# Designing a minibinder against a hydrogenase maturation protease

A lone tyrosine stands out in the patch of hydrogenase maturation protease that concerns us here. It sits on a helix, one turn from a histidine, and offers both a broad aromatic face and a polar hydroxyl.

The target sequence: MSGDAHGRVLVAGIGNIFLGDDAFGVEVVRRIDPAALPARADVADYGIRGVHLAYELLDRRHDTLIMVDAMPLDGPPGTLAVLEAEPGGGTGPPCLDGHGMHPQAVLHLLHTLGGDVERVLIVGCRPAAVTERMGLSEPVAAAVDEAVRLVTELVHEVLSDRGAEYASA

The starting design, a minibinder of 72 residues: SPPFNDKEKIYYQRKLLKNYLKYWDELEAASKNYLEKYIKLQKKFFIGVERIKNEGVTKDDYEKILKELQSV

Computed backbone of the complex, before any changes:
């Protein structure tokens, strides 16, 4: 039984806008043009509200989650990567730190609460500086437009694959 | 009361979540310093969720955890 309430993609911007480049994911989702996305895609700025994100996923309307976040990556600041993450968020308890919820903590919480999501992608950017200031560093700011295009392409790709799964003759 | 079974652990973790979201909304409405209070509330929530996961947790234990969450 498939329908419009199933097979959706959620694009979630993650990060603390008061911690420099940790705002990357928030800035990316703020710049995504909703008209550029298919109807089954949802985009939202979650910021530091990872608990709210986990709550949103409990109704299982979304079977794919794309999180956009600053993360440690090889390469210079501003380097982008797409990673596929384990839906359960790994095997250990989440890190309880003071700068917000990162993707693994969100996934761990979702799994702990008895929720799940079939597929998890992370669009990450290597930060230059995660410091108590507002605004992206120059190399991370320069990466935002490319990240918007990358996320948009991923959404279309994911929903095209889901369309093939649900296609009938 | 008997210790929670697996289904009850998830039920009460989600119940704790609903209370957390309510207090977050109240905090945002009231707060000049909401970031500091949010981090504190988030830490209490995660500790509470992990405690409910533990074996032998009862409804009385849940009520204690909820009370601690409400004391932010």
């Amino acid at each position: 039984m498939s329908g419009d309430a199933h097979g959706r993609v959620l694009v979630a911007g993650i990060g603390n806008i008061f911690l420099g480049d940790d705002a990357f994911g928030v800035e990316v989702v703020r710049r995504i043009d909703p008209a550029a996305l298919p109807a089954r895609a949802d985009v939202a700025d979650y910021g530091i509200r990872g608990v709210h994100l986990a709550y949103e996923l409990l109704d299982r309307r979304h079977d794919t989650l794309i999180m956009v976040d600053a993360m440690p990556l090889d390469g210079p600041p501003g380097t982008l990567a797409v990673l596929e993450a384990e839906p359960g968020g790994g095997t250990g308890p989440p890190c309880l730190d003071g700068h917000g919820m990162h993707p693994q903590a969100v996934l761990h919480l979702l799994h702990t609460l008895g929720g799940d999501v079939e597929r998890v992608l992370i669009v990450g950017c290597r930060p230059a500086a995660v410091t108590e200031r507002m605004g992206l560093s120059e190399p991370v700011a320069a990466a935002v437009d490319e990240a918007v295009r990358l996320v948009t392409e991923l959404v279309h790709e994911v929903l095209s694959d889901r369309g093939a799964e649900y296609a009938s003759a | 009361s008997p210790p929670f079974n697996d289904k009850e652990k998830i039920y009460y973790q989600r119940k704790l979540l609903k209370n957390y979201l309510k207090y977050w909304d109240e905090l945002e409405a009231a707060s000049k310093n909401y970031l500091e209070k949010y981090i504190k509330l988030q830490k209490k929530f995660f500790i509470g969720v992990e405690r409910i996961k533990n074996e032998g947790v009862t409804k009385d234990d849940y009520e204690k955890i909820l009370k601690e969450l409400q004391s932010v």

All structures are computed, as is every verdict on whether binding rises, falls or holds; nothing is measured. Each round makes one replacement in the baseline, meaning the best binder so far.

## Round 1: K43V

The K43V variant of the binder is predicted to lose affinity. A long, positive side chain in the binder's second helix becomes short, branched and nonpolar. Neither version can be placed reliably on the target, so contacts cannot explain the loss. Lys43 stays.

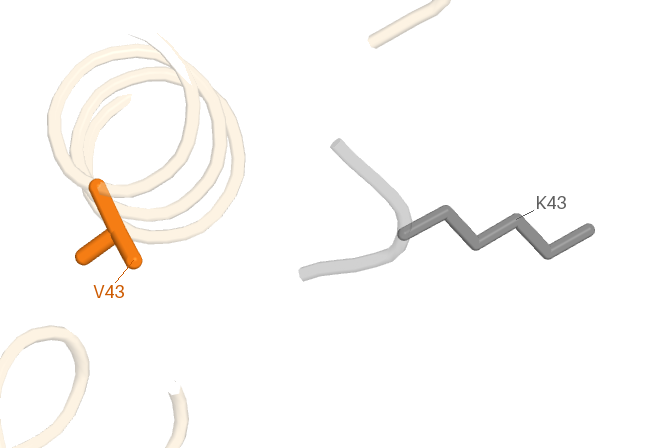
K43V, with the old binder laid onto the new pose; close-ups show the old side chain gray, the new one orange and target residues blue, though none is near enough here. These views use one predicted model apiece and draw its polar contacts as dashes; only those that persist from model to model count as bonds in the text.

## Round 2: L17Y

Scored against the baseline, the L17Y variant is predicted to bind worse. Tyrosine puts a larger, more rigid group on the binder's first helix. Its bulk may be unwelcome, but without a dependable pose for either design this is a guess. Leu17 is retained.

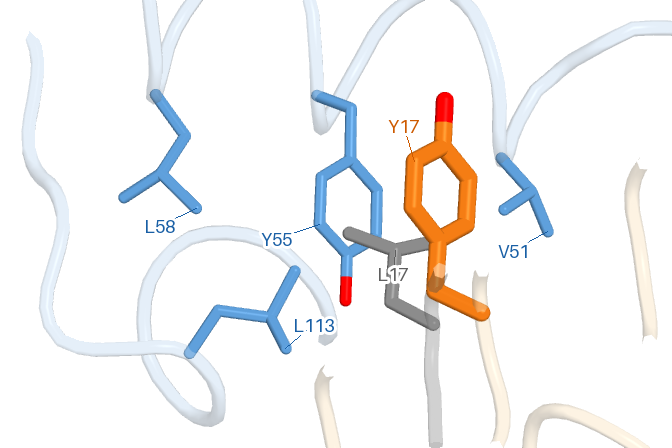
L17Y with target residues Val51, Tyr55, Leu58 and Leu113.

## Round 3: R14M

The R14M change hurts predicted binding. Methionine preserves much of arginine's length at this first-helix position, but gives up its charge and hydrogen-bond donors. Both complexes are too uncertain to show whether those groups are the cause, and the baseline keeps Arg14.

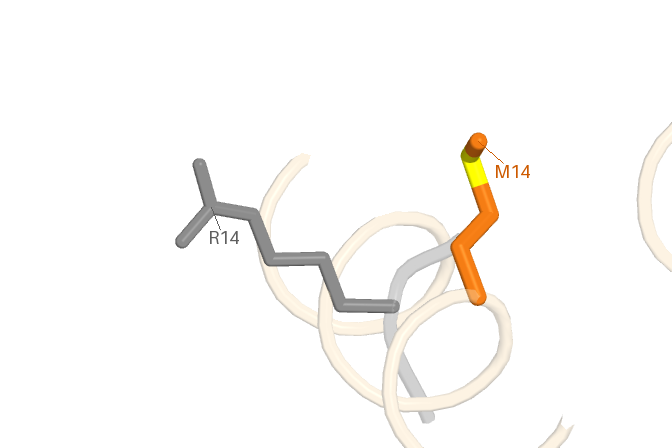
R14M, with the old binder laid onto the new pose and no target residue in drawing range.

## Round 4: F45D

In this binder, F45D is expected to reduce binding. The second helix trades a hydrophobic ring for a small acid that is costly to bury and a poor helix former. Either property could matter, though we have no trustworthy contacts to consult. The replacement is dropped.

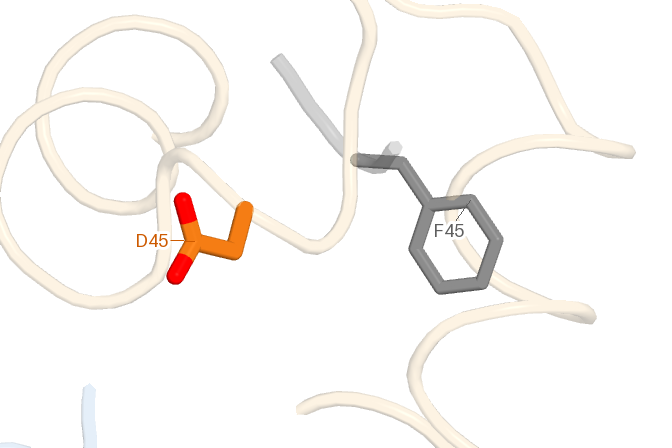
F45D, with the old binder superimposed on the new pose and no target residue close enough to show.

## Round 5: E28D

The E28D variant loses affinity in the prediction. The charge on the binder's first helix is unchanged, while the side chain shortens by one carbon. Aspartate favors helices less than glutamate does, which offers a possible reason in the absence of a settled pose. The starting design remains the baseline.

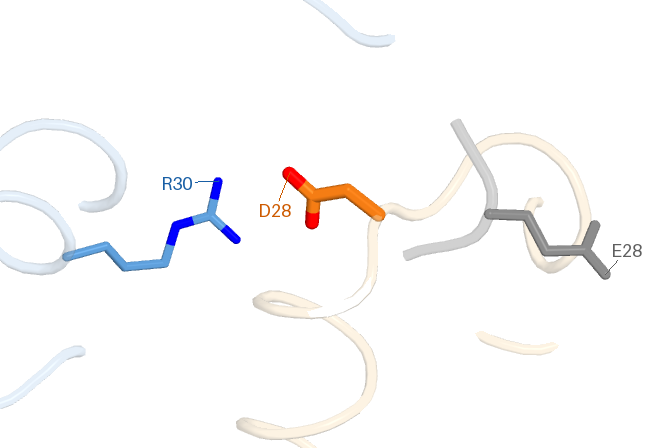
E28D and target Arg30, with the old binder laid onto the new pose.

## Round 6: K44V

Compared with the baseline, the K44V variant has better computed binding. The binder now takes a well-defined position on the target, yet its new Val44, in the second helix, makes no consistent contact there. The benefit is presumably indirect: removing a charge from a lysine-rich stretch might ease repulsion, or valine might improve the binder's own packing.

K44V is carried forward, and we now have a modelled interface to read.

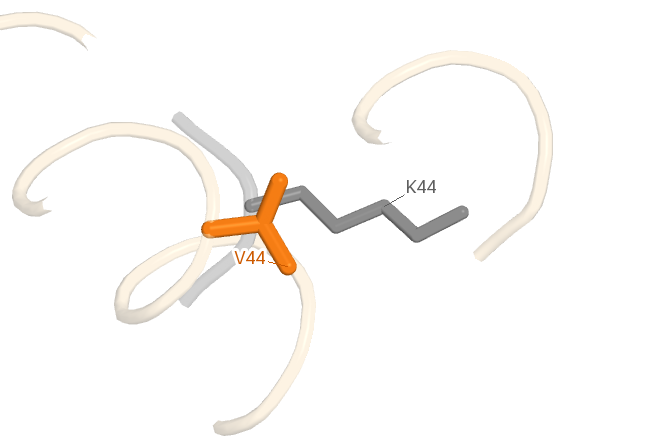
K44V, with no target residue near enough to draw.

## Round 7: V49Y

The V49Y change is predicted to hurt binding badly. In the baseline, Val49 on the binder's second helix rests against target Leu109, a pairing of compact aliphatic groups. With tyrosine, the binder no longer docks convincingly. The ring probably needs more room than this spot provides, and Val49 stays.

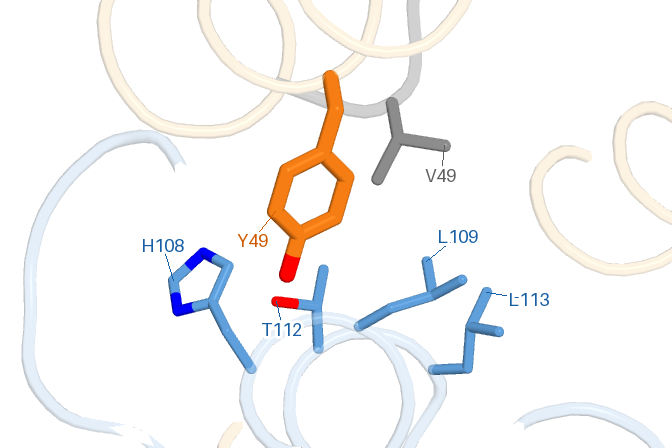
V49Y laid onto the earlier design's pose, with target His108, Leu109, Thr112 and Leu113.

## Round 8: L21Y

In this binder, L21Y sharply reduces modelled binding. Leu21, on the first helix, lies against the rings of target His52 and Tyr55, whereas the variant has no reliable placement. Aromatic neighbors do not automatically call for an aromatic partner: leucine seems to fit against them in a way that a longer, flat side chain cannot. The baseline is unchanged.

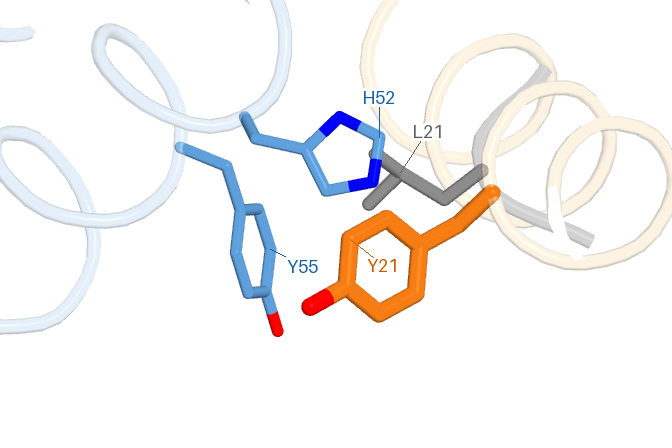
L21Y beside target His52 and Tyr55.

## Round 9: L17E

The L17E variant is predicted to lose a great deal of affinity. We can now see the binder's Leu17 leaning on target Tyr55, and with glutamate the pose becomes uncertain. A carboxylate pressed against an aromatic face would shed water with little compensation, which plausibly explains the loss. Leucine remains.

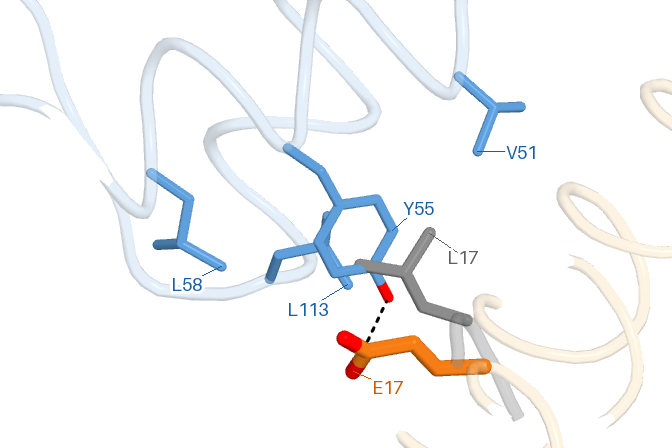
L17E with target Val51, Tyr55, Leu58 and Leu113.

## Round 10: I10K

Set against the baseline, the I10K variant is computed to bind worse. Ile10, early in the binder's first helix, only grazes target Thr112 and Leu113, yet the lysine variant cannot be positioned with confidence. Such light contact explains little, although a charge may be ill suited to this largely nonpolar edge. Ile10 is kept.

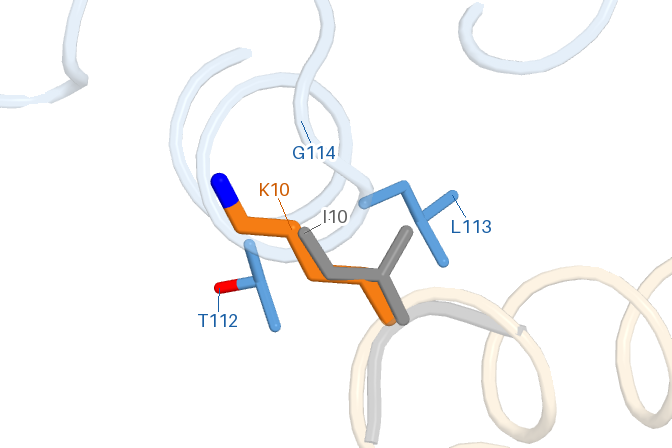
I10K near target Thr112, Leu113 and Gly114.

## Round 11: F45I

The F45I change greatly hurts predicted binding. From the second helix, the binder's Phe45 spans target Val51 and Leu109, which belong to separate helices. Isoleucine leaves the complex poorly defined. Since aspartate also fares worse here, and even a hydrophobic substitute falls short, the reach and shape of the ring appear to matter. Phe45 stays.

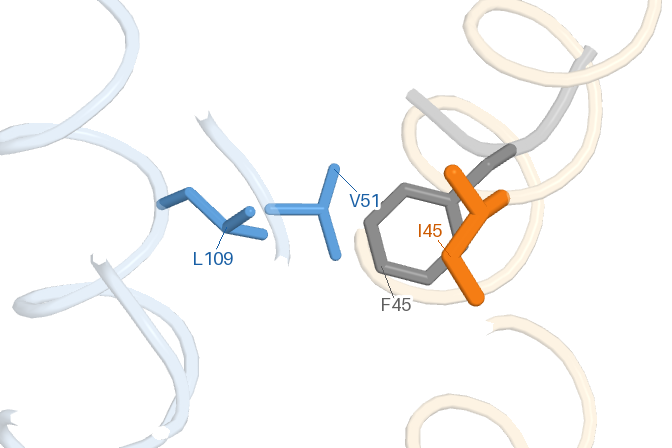
F45I with target Val51 and Leu109.

## Round 12: L17W

In this binder, L17W is expected to reduce binding severely. The contact between its Leu17 and target Tyr55 gives way to an uncertain pose. Tyrosine, glutamate and tryptophan all rank below leucine, suggesting a position that needs both nonpolar character and moderate size. The baseline stands.

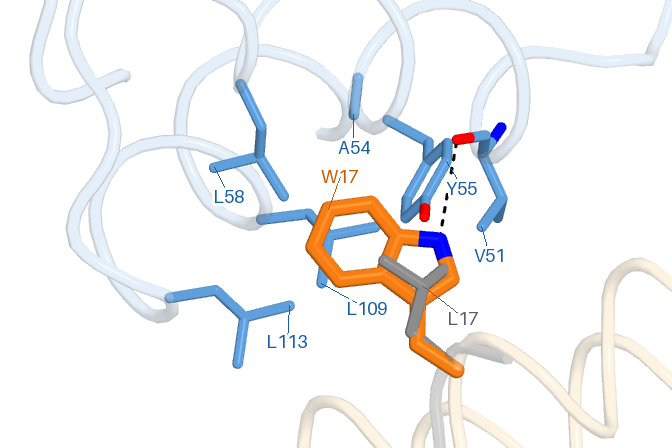
L17W among target Val51, Ala54, Tyr55, Leu58, Leu109 and Leu113.

## Round 13: F46L

The F46L variant makes a large gain in predicted affinity. Phe46, on the binder's second helix, touches target Val51, Pro94, Leu96, Met101 and Leu109. Leu46 keeps the contacts with Leu96, Met101 and Leu109 and lets the others go.

A longer list of neighbors is therefore no guarantee of a better fit. One reading is that the ring crowds this hydrophobic junction of loop and helix, while leucine settles in with less strain. Notice the contrast with the binder's adjacent Phe45, where removing the ring is costly. F46L joins K44V in the baseline.

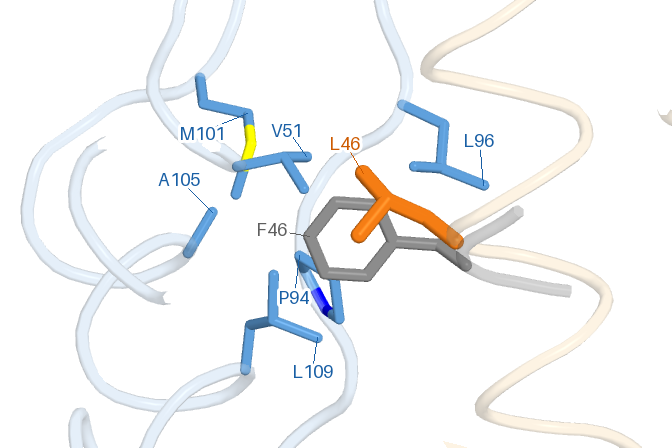
F46L among target Val51, Pro94, Leu96, Met101, Ala105 and Leu109.

## Round 14: Q42R

Scored against the new baseline, the Q42R variant is predicted to bind far worse. Although polar, Gln42 of the binder's second helix nestles against nonpolar target residues, Val51 and Met101. Arginine yields no dependable pose, perhaps because its extra length and charge are hard to accommodate there. Gln42 is retained.

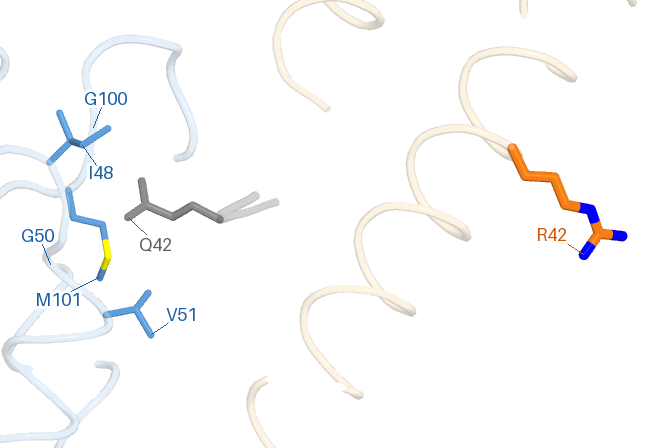
Q42R laid onto the earlier design's pose, with target Ile48, Gly50, Val51, Gly100 and Met101.

## Round 15: Q42T

The Q42T change hurts computed binding by a wide margin. Where glutamine sits snugly against target Val51 and Met101, threonine merely brushes Val51 and Leu96. The binder's Tyr38 picks up a contact with target Ile48, evidently without making up the difference. Taken with arginine, this suggests that glutamine supplies enough reach without excess bulk or charge, and it stays.

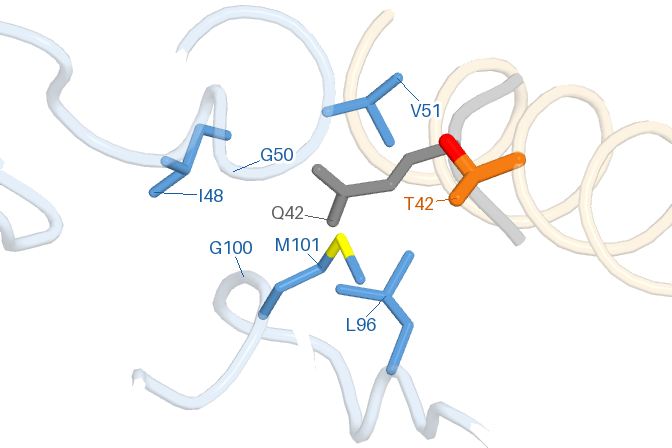
Q42T with target Ile48, Gly50, Val51, Leu96, Gly100 and Met101.

## Round 16: I10F

In this binder, I10F strongly reduces predicted binding. Ile10 skims target Thr112, Leu113 and Gly114, while Phe10 makes firmer contact with Leu113. The binder's Tyr38 also meets target Ile48.

The cost appears elsewhere: binder Arg14 loses its packing against target Leu113, and binder Val49 comes away from target Leu109. The ring may shift the whole binder, so an attractive local contact has to be weighed against the rest of the interface. Ile10 remains.

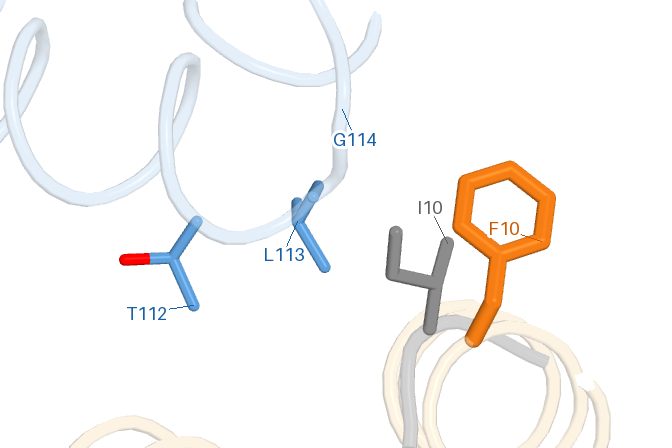
I10F beside target Thr112, Leu113 and Gly114.

## Round 17: L35K

The L35K variant suffers a large loss of modelled affinity. Leu35, near the start of the binder's second helix, has only glancing contact with target Asn16 and Ile48, and the lysine variant has no clear placement. Those contacts hardly account for so large an effect; leucine might also support the binder's own fold. The replacement is discarded.

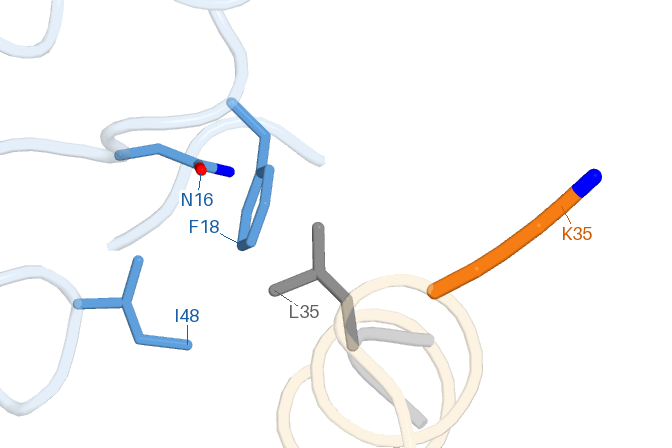
L35K laid onto the earlier design's pose, with target Asn16, Phe18 and Ile48.

## Round 18: S31G

Compared with the baseline, the S31G variant is predicted to bind better. Position 31 lies in the loop between the binder's first and second helices, and neither serine nor glycine touches the target persistently. Glycine can adopt backbone angles that are difficult for other residues, so it may relax the turn, though the contacts give no explanation. S31G is carried forward.

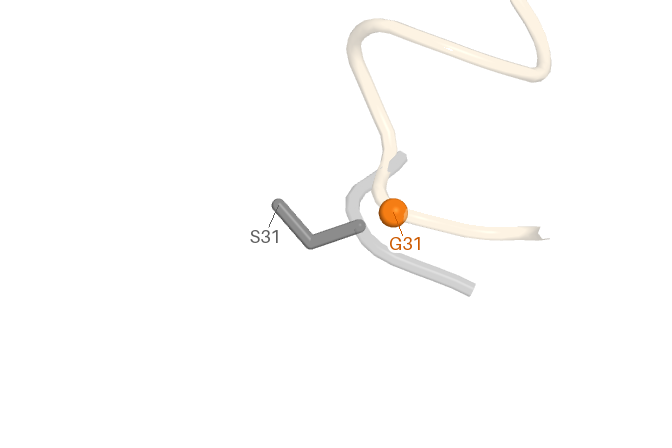
S31G, with no target residue within drawing distance.

## The resulting design and the target's preferences

The best design overall combines K44V, F46L and S31G. Its predicted binding is far better than that of the start, and its interface is modelled with confidence.

Its sequence: SPPFNDKEKIYYQRKLLKNYLKYWDELEAAGKNYLEKYIKLQKVFLIGVERIKNEGVTKDDYEKILKELQSV

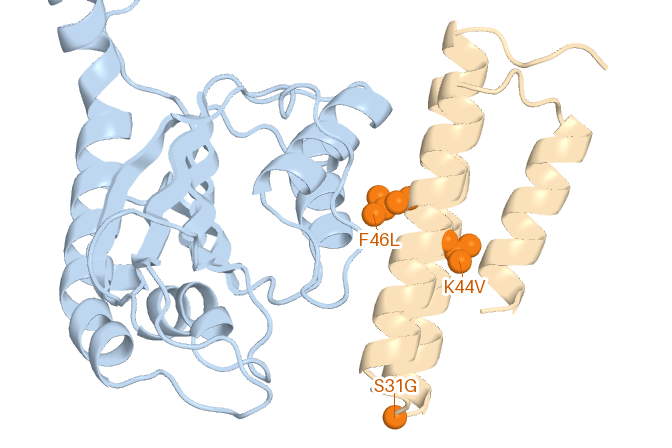
The whole final complex, with the target pale blue, the binder pale orange and the side chains that differ from the start as orange spheres.

The predictions favor a binder that covers this largely hydrophobic site with two helices. On the first, medium-sized aliphatic side chains suit the target's rings: Leu17 meets target Tyr55, and Leu21 meets His52 and Tyr55. The binder's Arg14 lies along target Leu58 and Leu113 and hydrogen-bonds to the Leu113 backbone, a bond that methionine's side chain could not donate. Binder Tyr20 covers target Val51, and binder Trp24 rests on target Arg49 and His52, although neither position is varied here.

On the second helix, the favored core is a neutral Gln42 against target Val51 and Met101, an aromatic Phe45 across Val51 and Leu109, an aliphatic Leu46 against Leu96, Met101 and Leu109, and a small Val49 on Leu109. The binder's Lys43, preferred to valine, lies against target Leu96 and hydrogen-bonds to its backbone. Untested binder residues complete the surface: Ile39 touches target Gly98, Ile47 touches Leu96, and Glu50 hydrogen-bonds to His108.

Away from the interface, the predictions favor valine at binder position 44 and glycine at 31. They argue against charges like those tried at 10, 17, 35, 42 and 45, against aromatic rings at 10, 17, 21, 46 and 49, and against shortening the side chains at 42, 43 and 45. In these models, the target wants closely sized, uncharged side chains at the center of the interface, with long hydrogen-bonding ones around them.